A helical minibinder against a glycolipid transfer protein domain

The target was a glycolipid transfer protein domain-containing protein from asterids: MCTSIFPKRLENKYLSNPSEFNHLYSMVQAEIEAKTAKASSSCTNGLLWLTRAMDFLVELFRNLLEHQDWTMSQACSDSYGKTLKKWHGWLASSSFTVAMKLAPDRKKFLDVIGGTGDANLDIEKFCTNFSPFLEENHNFLASVGMDDLKAS

The starting binder had 71 residues: MSEEERPAILFALRFYAAMGGDPDEIEEAFLYKLERLKGEKSPEEIEEGREIFEAARREFDEWLERRRRAA

Computed backbone of the complex, before any changes:
């Protein structure tokens, strides 16, 4: 599961060595052949939910860039509804609703993300660089019939 | 309820904490929301939801402890 929201850390972890994802896709294909891909501890399930968590982050960051008059709660709620909500049951969605209502204000969030640098530039670069990566992950998962799995 | 709900709750806890939030605030608000849902969900669903949230909170606390030890 995704453990960071910091654009530079995510880019370093996931985009700095693209050949690592050829290995991950090979592991997913092996799990499909072994009929273990749907297990909750599988690499396939891990990739699926990581990709979906990053969908949420990309859309959230895009909201902050494109809707400078939105509160953090509004930006989070819009992103959640477009990306994660359809995959979640009532318990997860209730938990996210609470978290989004308690979100810090927009300025504090951007200060945390940007540190001493320019948060908007970091976020813009993240959205540009990660969108093709996420599209590739979704295309791969769809090609093996695994992109439409719901929380069960 | 699915065990997949627990990882989603864990992500919400981690997301909020990364923004500088206090996970005790989310837990308190979530328990309050569970009280309001008693008219919509059966008592069994409410208790299972509480147990799953608490399991996710324990996993979150263990994750934070591992990060502190690594620092």
């Amino acid at each position: 599961m995704c453990t960071s929201i910091f654009p530079k850390r995510l880019e370093n972890k996931y985009l700095s060595n693209p050949s690592e994802f050829n290995h991950l896709y090979s592991m997913v294909q092996a799990e499909i052949e072994a009929k273990t891909a749907k297990a909750s501890s599988s690499c396939t399930n891990g990739l699926l939910w990581l990709t979906r968590a990053m969908d949420f982050l990309v859309e959230l960051f895009r909201n902050l860039l494109e809707h400078q008059d939105w509160t953090m709660s509004q930006a989070c709620s819009d992103s959640y509804g477009k990306t994660l909500k359809k995959w979640h049951g009532w318990l997860a969605s209730s938990s996210f609703t609470v978290a989004m209502k308690l979100a810090p204000d927009r300025k504090k969030f951007l200060d945390v993300i940007g540190g001493t640098g320019d948060a908007n530039l970091d976020i813009e670069k993240f959205c540009t660089n990660f969108s093709p990566f996420l599209e590739e992950n979704h295309n791969f998962l769809a090609s093996v019939g695994m992109d439409d799995l719901k929380a069960s | 309820m699915s065990e997949e709900e627990r990882p989603a709750i864990l992500f919400a806890l981690r997301f909020y904490a990364a923004m500088g939030g206090d996970p005790d605030e989310i837990e308190e608000a979530f328990l309050y929301k569970l009280e309001r849902l008693k008219g919509e969900k059966s008592p069994e669903e409410i208790e299972e939801g509480r147990e799953i949230f608490e399991a996710a909170r324990r996993e979150f606390d263990e994750w934070l402890e591992r990060r502190r030890r690594a620092a």

The site was largely helical and nonpolar. The binder's first helix lay against target residues A53, F56, L57, L60 and F96, while its second covered the target's W90, L91, V98 and A99. Every structure described here, and every gain, loss or lack of change in binding, was computed rather than measured. Each variant carried mutations in the binder and was compared with the parent, the best design up to that point.

The first variant combined I9→V, A12→L and A18→L in helix 1 and was predicted to improve binding. A12 had touched only the target's F96, whereas leucine reached S95 and A99 as well. V9 kept the target's L91 but lost S95, and L18 gave up the target's I5 for a glancing contact with V112. Fuller nonpolar packing at position 12 was a plausible cause, although the mutations were not separated. All three were carried forward.

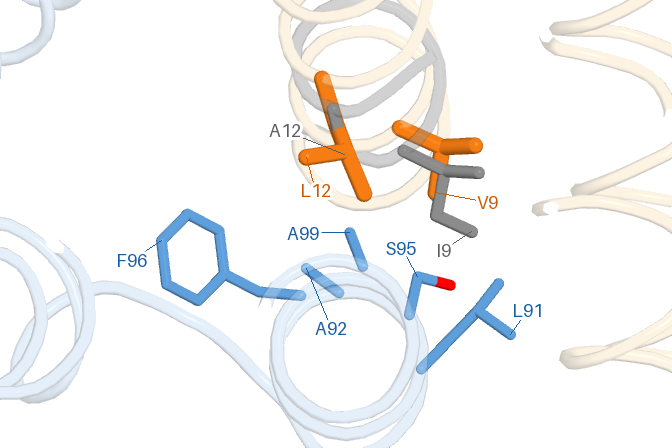
A12→L and I9→V near target L91, S95, F96 and A99, with old side chains in gray, new ones in orange and target residues in blue. Here and below, any dashes link polar atoms that lie close in one sampled model; the text counts only contacts that most of the models share.

Together, L12→K, Y16→E and A29→L were predicted to impair binding severely. No reliable bound arrangement emerged, so new contacts could not be assigned. In the parent, binder L12 lay on the target's S95, F96 and A99, binder Y16 on L102, and binder A29 on V98. Bringing two charges to this mostly nonpolar surface may have been costly, but the larger residue at 29 could also have contributed.

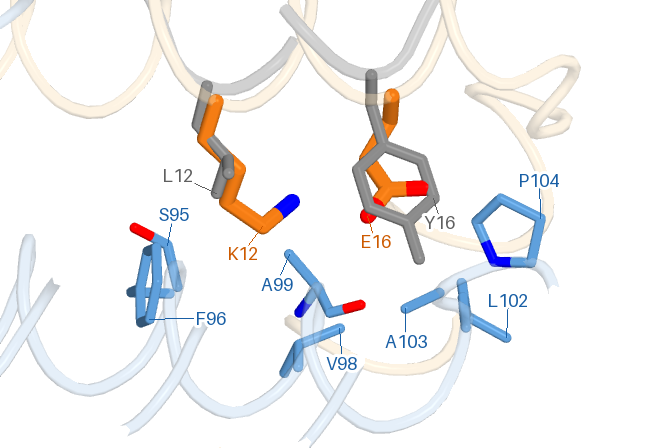
L12→K and Y16→E near target F96, A99 and L102.

S2→E, in the binder's N-terminal loop, left predicted binding about the same. Serine had rested against the target's A151 and S152 and formed a hydrogen bond to the S152 backbone, while glutamate found no lasting partner. These contacts between chain ends apparently mattered little, and serine stayed.

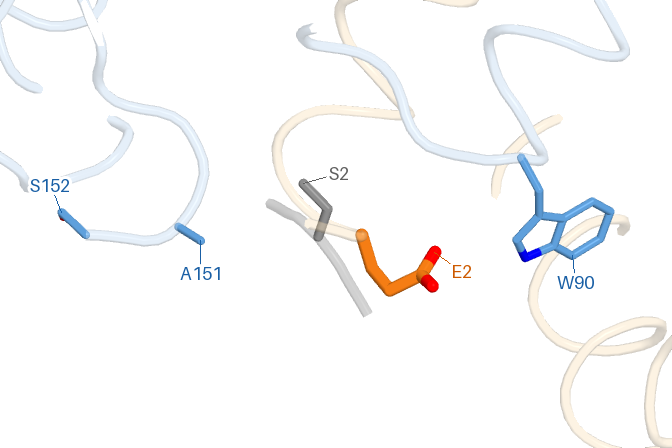
S2→E near target A151 and S152.

A variant with E3→P, F15→Y and Y16→F, all in helix 1, was predicted to impair binding. Proline lost the contact that E3 had made with the target's S40. Y15 occupied the same patch as F15, against target F56, L57 and L60. F16 touched the target's A103 in place of L102, losing tyrosine's hydrogen bond to the L102 backbone. This comparison alone could not apportion the loss.

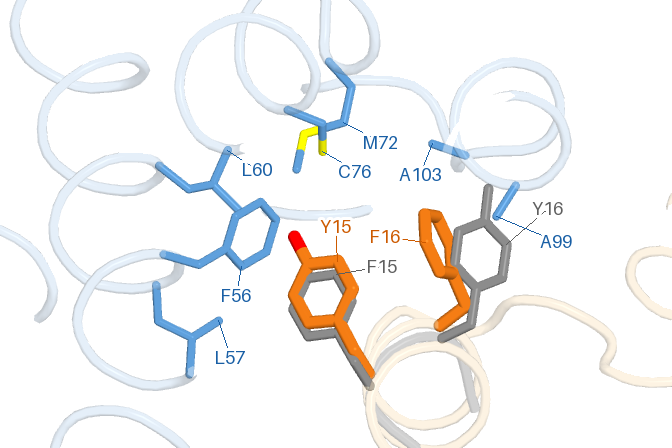
F15→Y and Y16→F near target F56, L57, L60 and A103.

On its own, F15→Y was predicted to impair binding sharply. The ring still met the target's F56, L57 and L60 and now also touched C76, so the trouble was not a shortage of contact. Tyrosine's hydroxyl probably fitted poorly among these nonpolar side chains, where it would have to shed water without gaining a hydrogen bond.

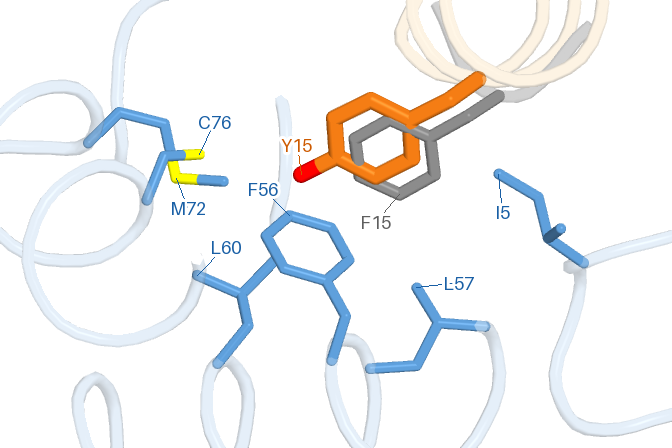
F15→Y among target F56, L57, L60 and C76.

Shortening an acidic side chain in helix 3, E45→D, had no appreciable effect on predicted binding. Both residues only grazed the target's W90, as suited a peripheral position. A new hydrogen bond from binder E5 to the target's G89 backbone brought no evident benefit, and the parent was retained.

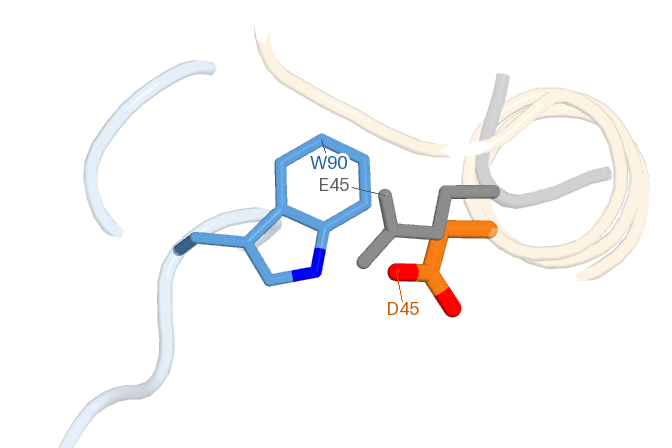
E45→D beside target W90.

F11→L was predicted to impair binding. Phenylalanine in helix 1 had lain against the target's A53 and F56, but leucine reached only A53. Since both residues are hydrophobic, the result suggested that this position needed the length or flat face of the ring to engage the target's aromatic F56.

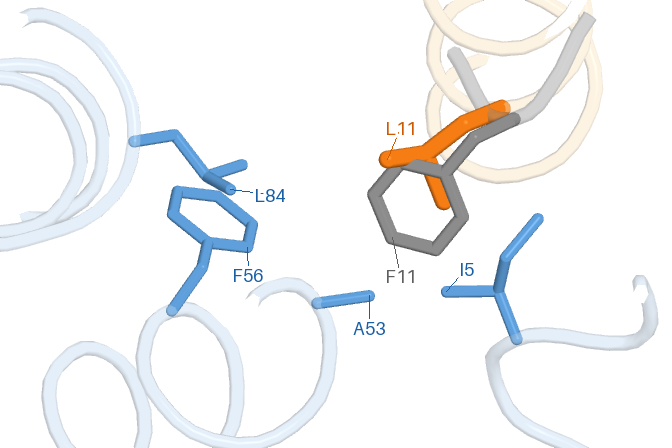
F11→L near target A53, F56 and L84.

The combination of E5→M, L18→F and E45→M was predicted to impair binding greatly. Binder E5 had touched the target's G89 and L91 and accepted hydrogen bonds from the backbone of L91 and A92. Methionine kept only the packing on L91. F18 gained contact with target I5, F109 and I113, and M45 settled against W90, while binder V9 and A29 lost their contacts. The added hydrophobic surface evidently did not compensate, and the missing hydrogen bonds were one possible cause.

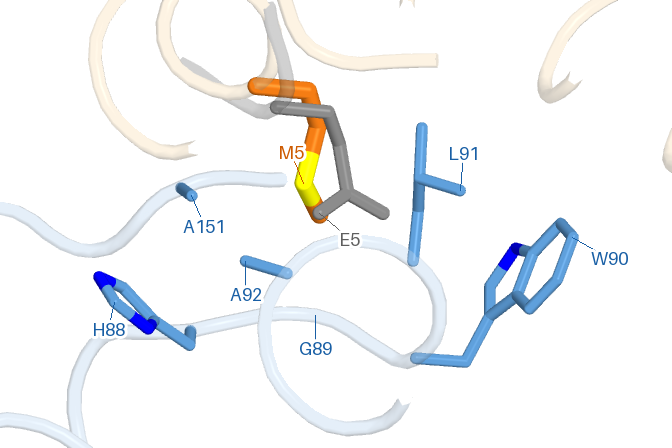
E5→M near target G89, L91 and A92.

Made alone, Y16→F was predicted to improve binding. Tyrosine had packed against the target's L102 and bonded to its backbone, whereas phenylalanine lay on target A99, M100 and A103. Binder F15 and L18 also picked up the target's I5, and L18 reached S4. Removing the hydroxyl may have freed the ring to settle on a more suitable nonpolar patch. The mutation joined the parent, and its earlier appearance in a poorer variant had probably been overshadowed by F15→Y.

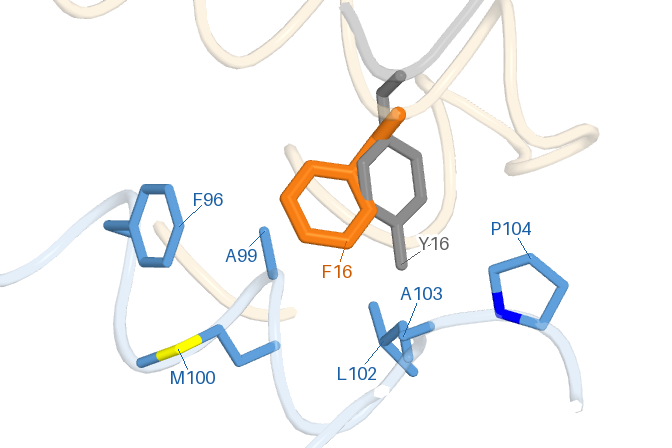
Y16→F near target A99, M100, L102 and A103.

With E3→R, I26→L and K33→R, predicted binding was essentially unchanged. R3 stayed against the target's S40 but lost glutamate's hydrogen bond to it. In helix 2, L26 extended from the target's A99 to V98 and L102. R33 kept the target's V98, lost S94 and came near the like charge of K101. Gains and losses may have cancelled, and none of the three was kept at this stage.

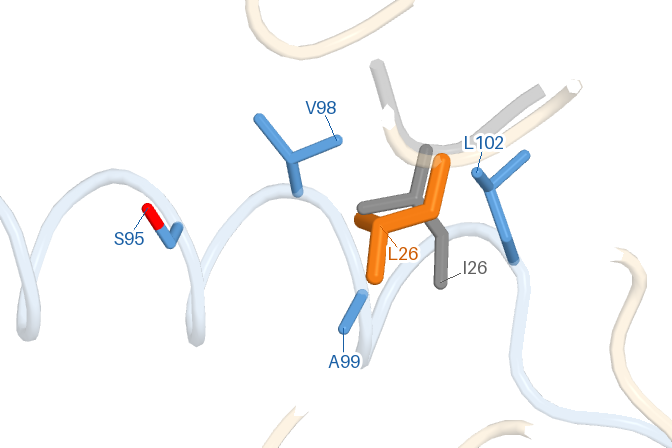
I26→L near target V98, A99 and L102.

A large impairment of binding was predicted for F11→L, F15→L and K33→E together. L11 kept the target's A53 and L84 but lost M1 and F56. L15 kept target F56 and L57 but no longer reached I5, L60 or C76, and E33 lost the target's S94. The leucines appeared too small for the space the two rings had filled, in keeping with F11→L alone, though a cost from the charge reversal could not be excluded.

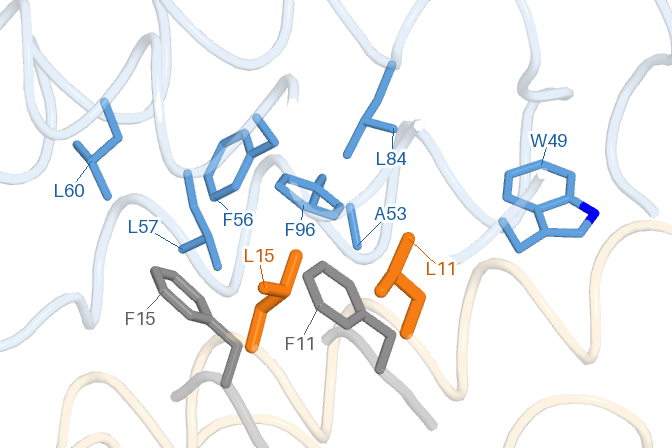
F15→L and F11→L near target A53, F56, L57 and L60.

I26→L by itself was predicted to be about neutral for binding. Leucine added the target's V98 to the contact with A99, while small contacts came and went along helix 1. Either isomer seemed able to cover this nonpolar patch, and the parent remained unchanged.

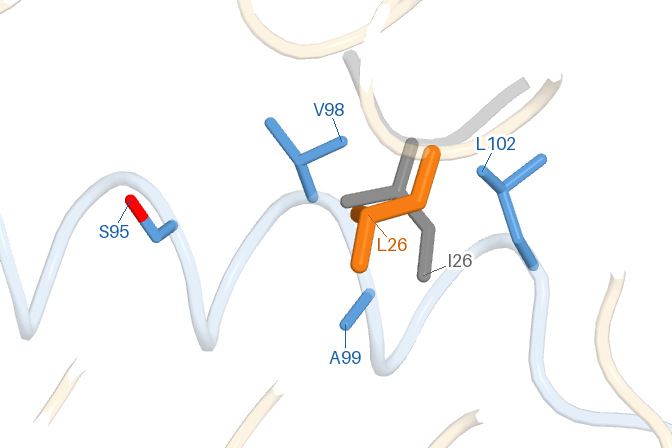
I26→L beside target V98 and A99.

The variant bearing E5→R, F16→L and E25→Q was predicted to impair binding heavily. Arginine still touched the target's L91 but lost glutamate's hydrogen bonds to the backbone of W90, L91 and A92. Backbone NH groups pair well with a carboxylate, and arginine, itself a donor, cannot take that role. L16 lost the target's M100, binder L12 and I26 both left A99, and Q25, like E25, merely brushed the target's L102. Either of the first two mutations could plausibly have driven the decline.

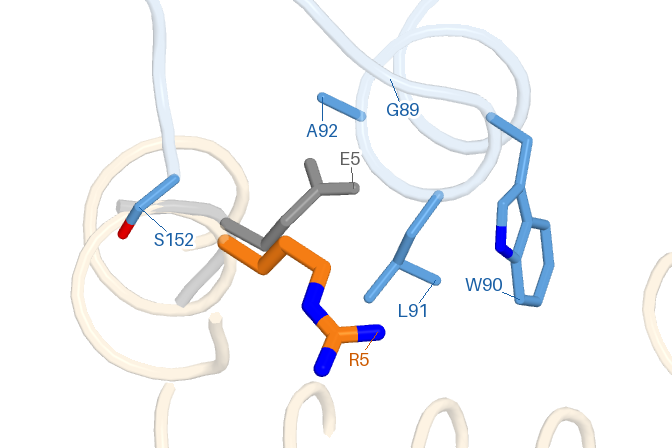
E5→R near target W90, L91 and A92.

E5→I, K33→F and L34→G were likewise predicted to impair binding greatly, and gave no dependable model of the complex. The variant removed the carboxylate at binder position 5, replaced a lysine that had lain along the target's S94 and V98, and deleted a side chain that had covered the target's W90. Glycine might also have destabilized helix 2. These explanations could not be told apart.

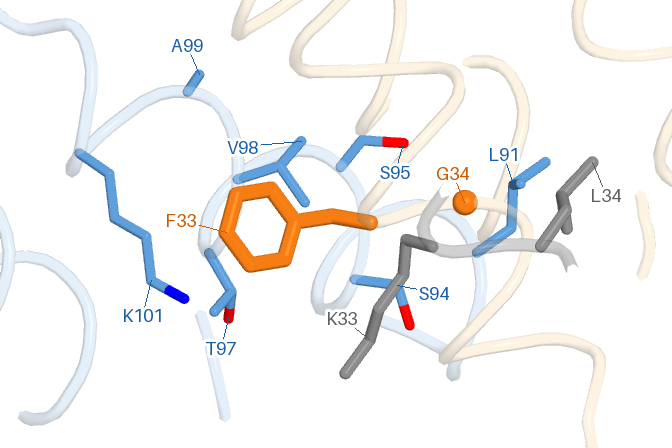
K33→F and L34→G, laid onto the parent's pose, near target L91, S94 and V98.

The single mutation G49→M in helix 3 was predicted to impair binding severely. Glycine had been just within reach of the target's W90 and L91. Methionine packed against W90, while binder L18 lost the target's S4 and binder F30 lost S95. These modest changes did not fully explain so large an effect. A bulky side chain may have crowded a place where the binder needed to approach closely.

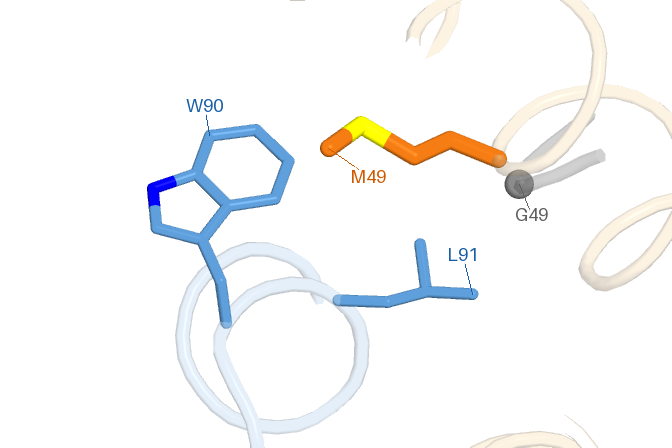
G49→M beside target W90 and L91.

The combination of E3→R, P7→D and I26→L was predicted to improve binding. R3 again touched the target's S40 without a hydrogen bond, and L26 covered target V98 and A99. P7 had grazed the target's M1, whereas D7 had no stable partner. Elsewhere, binder E4 gained a hydrogen bond to the target's S152, and binder F11 reached F96. I26→L had been neutral both alone and with E3→R and K33→R, so removing proline from helix 1 may have helped, but P7→D was never tested alone. All three mutations were kept.

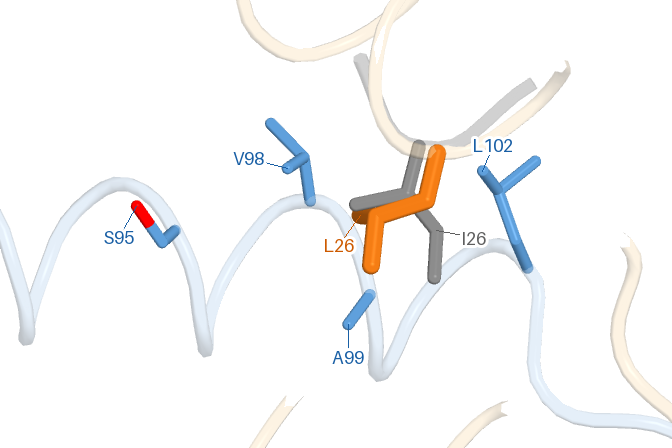
I26→L against target V98 and A99.

This variant was the best overall, with a confidently modelled interface and much better predicted binding than the starting design. It carried E3→R, P7→D, I9→V, A12→L, Y16→F, A18→L and I26→L.

Its sequence was: MSREERDAVLFLLRFFALMGGDPDELEEAFLYKLERLKGEKSPEEIEEGREIFEAARREFDEWLERRRRAA

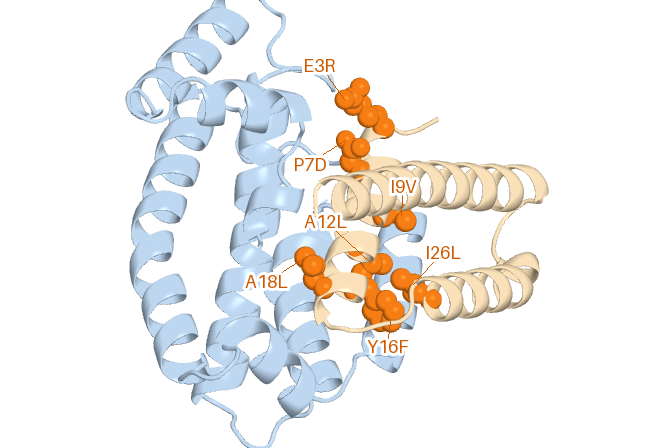
The whole final complex, with the target in pale blue, the binder in pale orange and side chains that differ from the start as orange spheres.

The predictions favored a nonpolar face on binder helix 1, built around three phenylalanines. F11 suited the target's A53 and F56, F15 the patch formed by target F56, L57, L60 and C76, and F16 the surface near the target's A99. Leucine was disfavored at 11 and tyrosine at 15, and phenylalanine surpassed tyrosine at 16. Leucine at 12, across target S95, F96 and A99, belonged to a favorable combination. Glutamate at binder position 5 supplied an acceptor for the target backbone around L91 and A92, and every variant replacing it fared much worse, though always with other mutations present.

On helix 2, the models accepted isoleucine or leucine at 26 and retained F30, L34 and L37 over the target's W90 and L91, with glycine at 49 in helix 3 leaving room nearby. Binder positions 2 and 45 tolerated the acidic replacements tried. The predictions argued against polar groups in the nonpolar center, smaller substitutes for its rings, and bulk at position 49, even when it added contact with the target.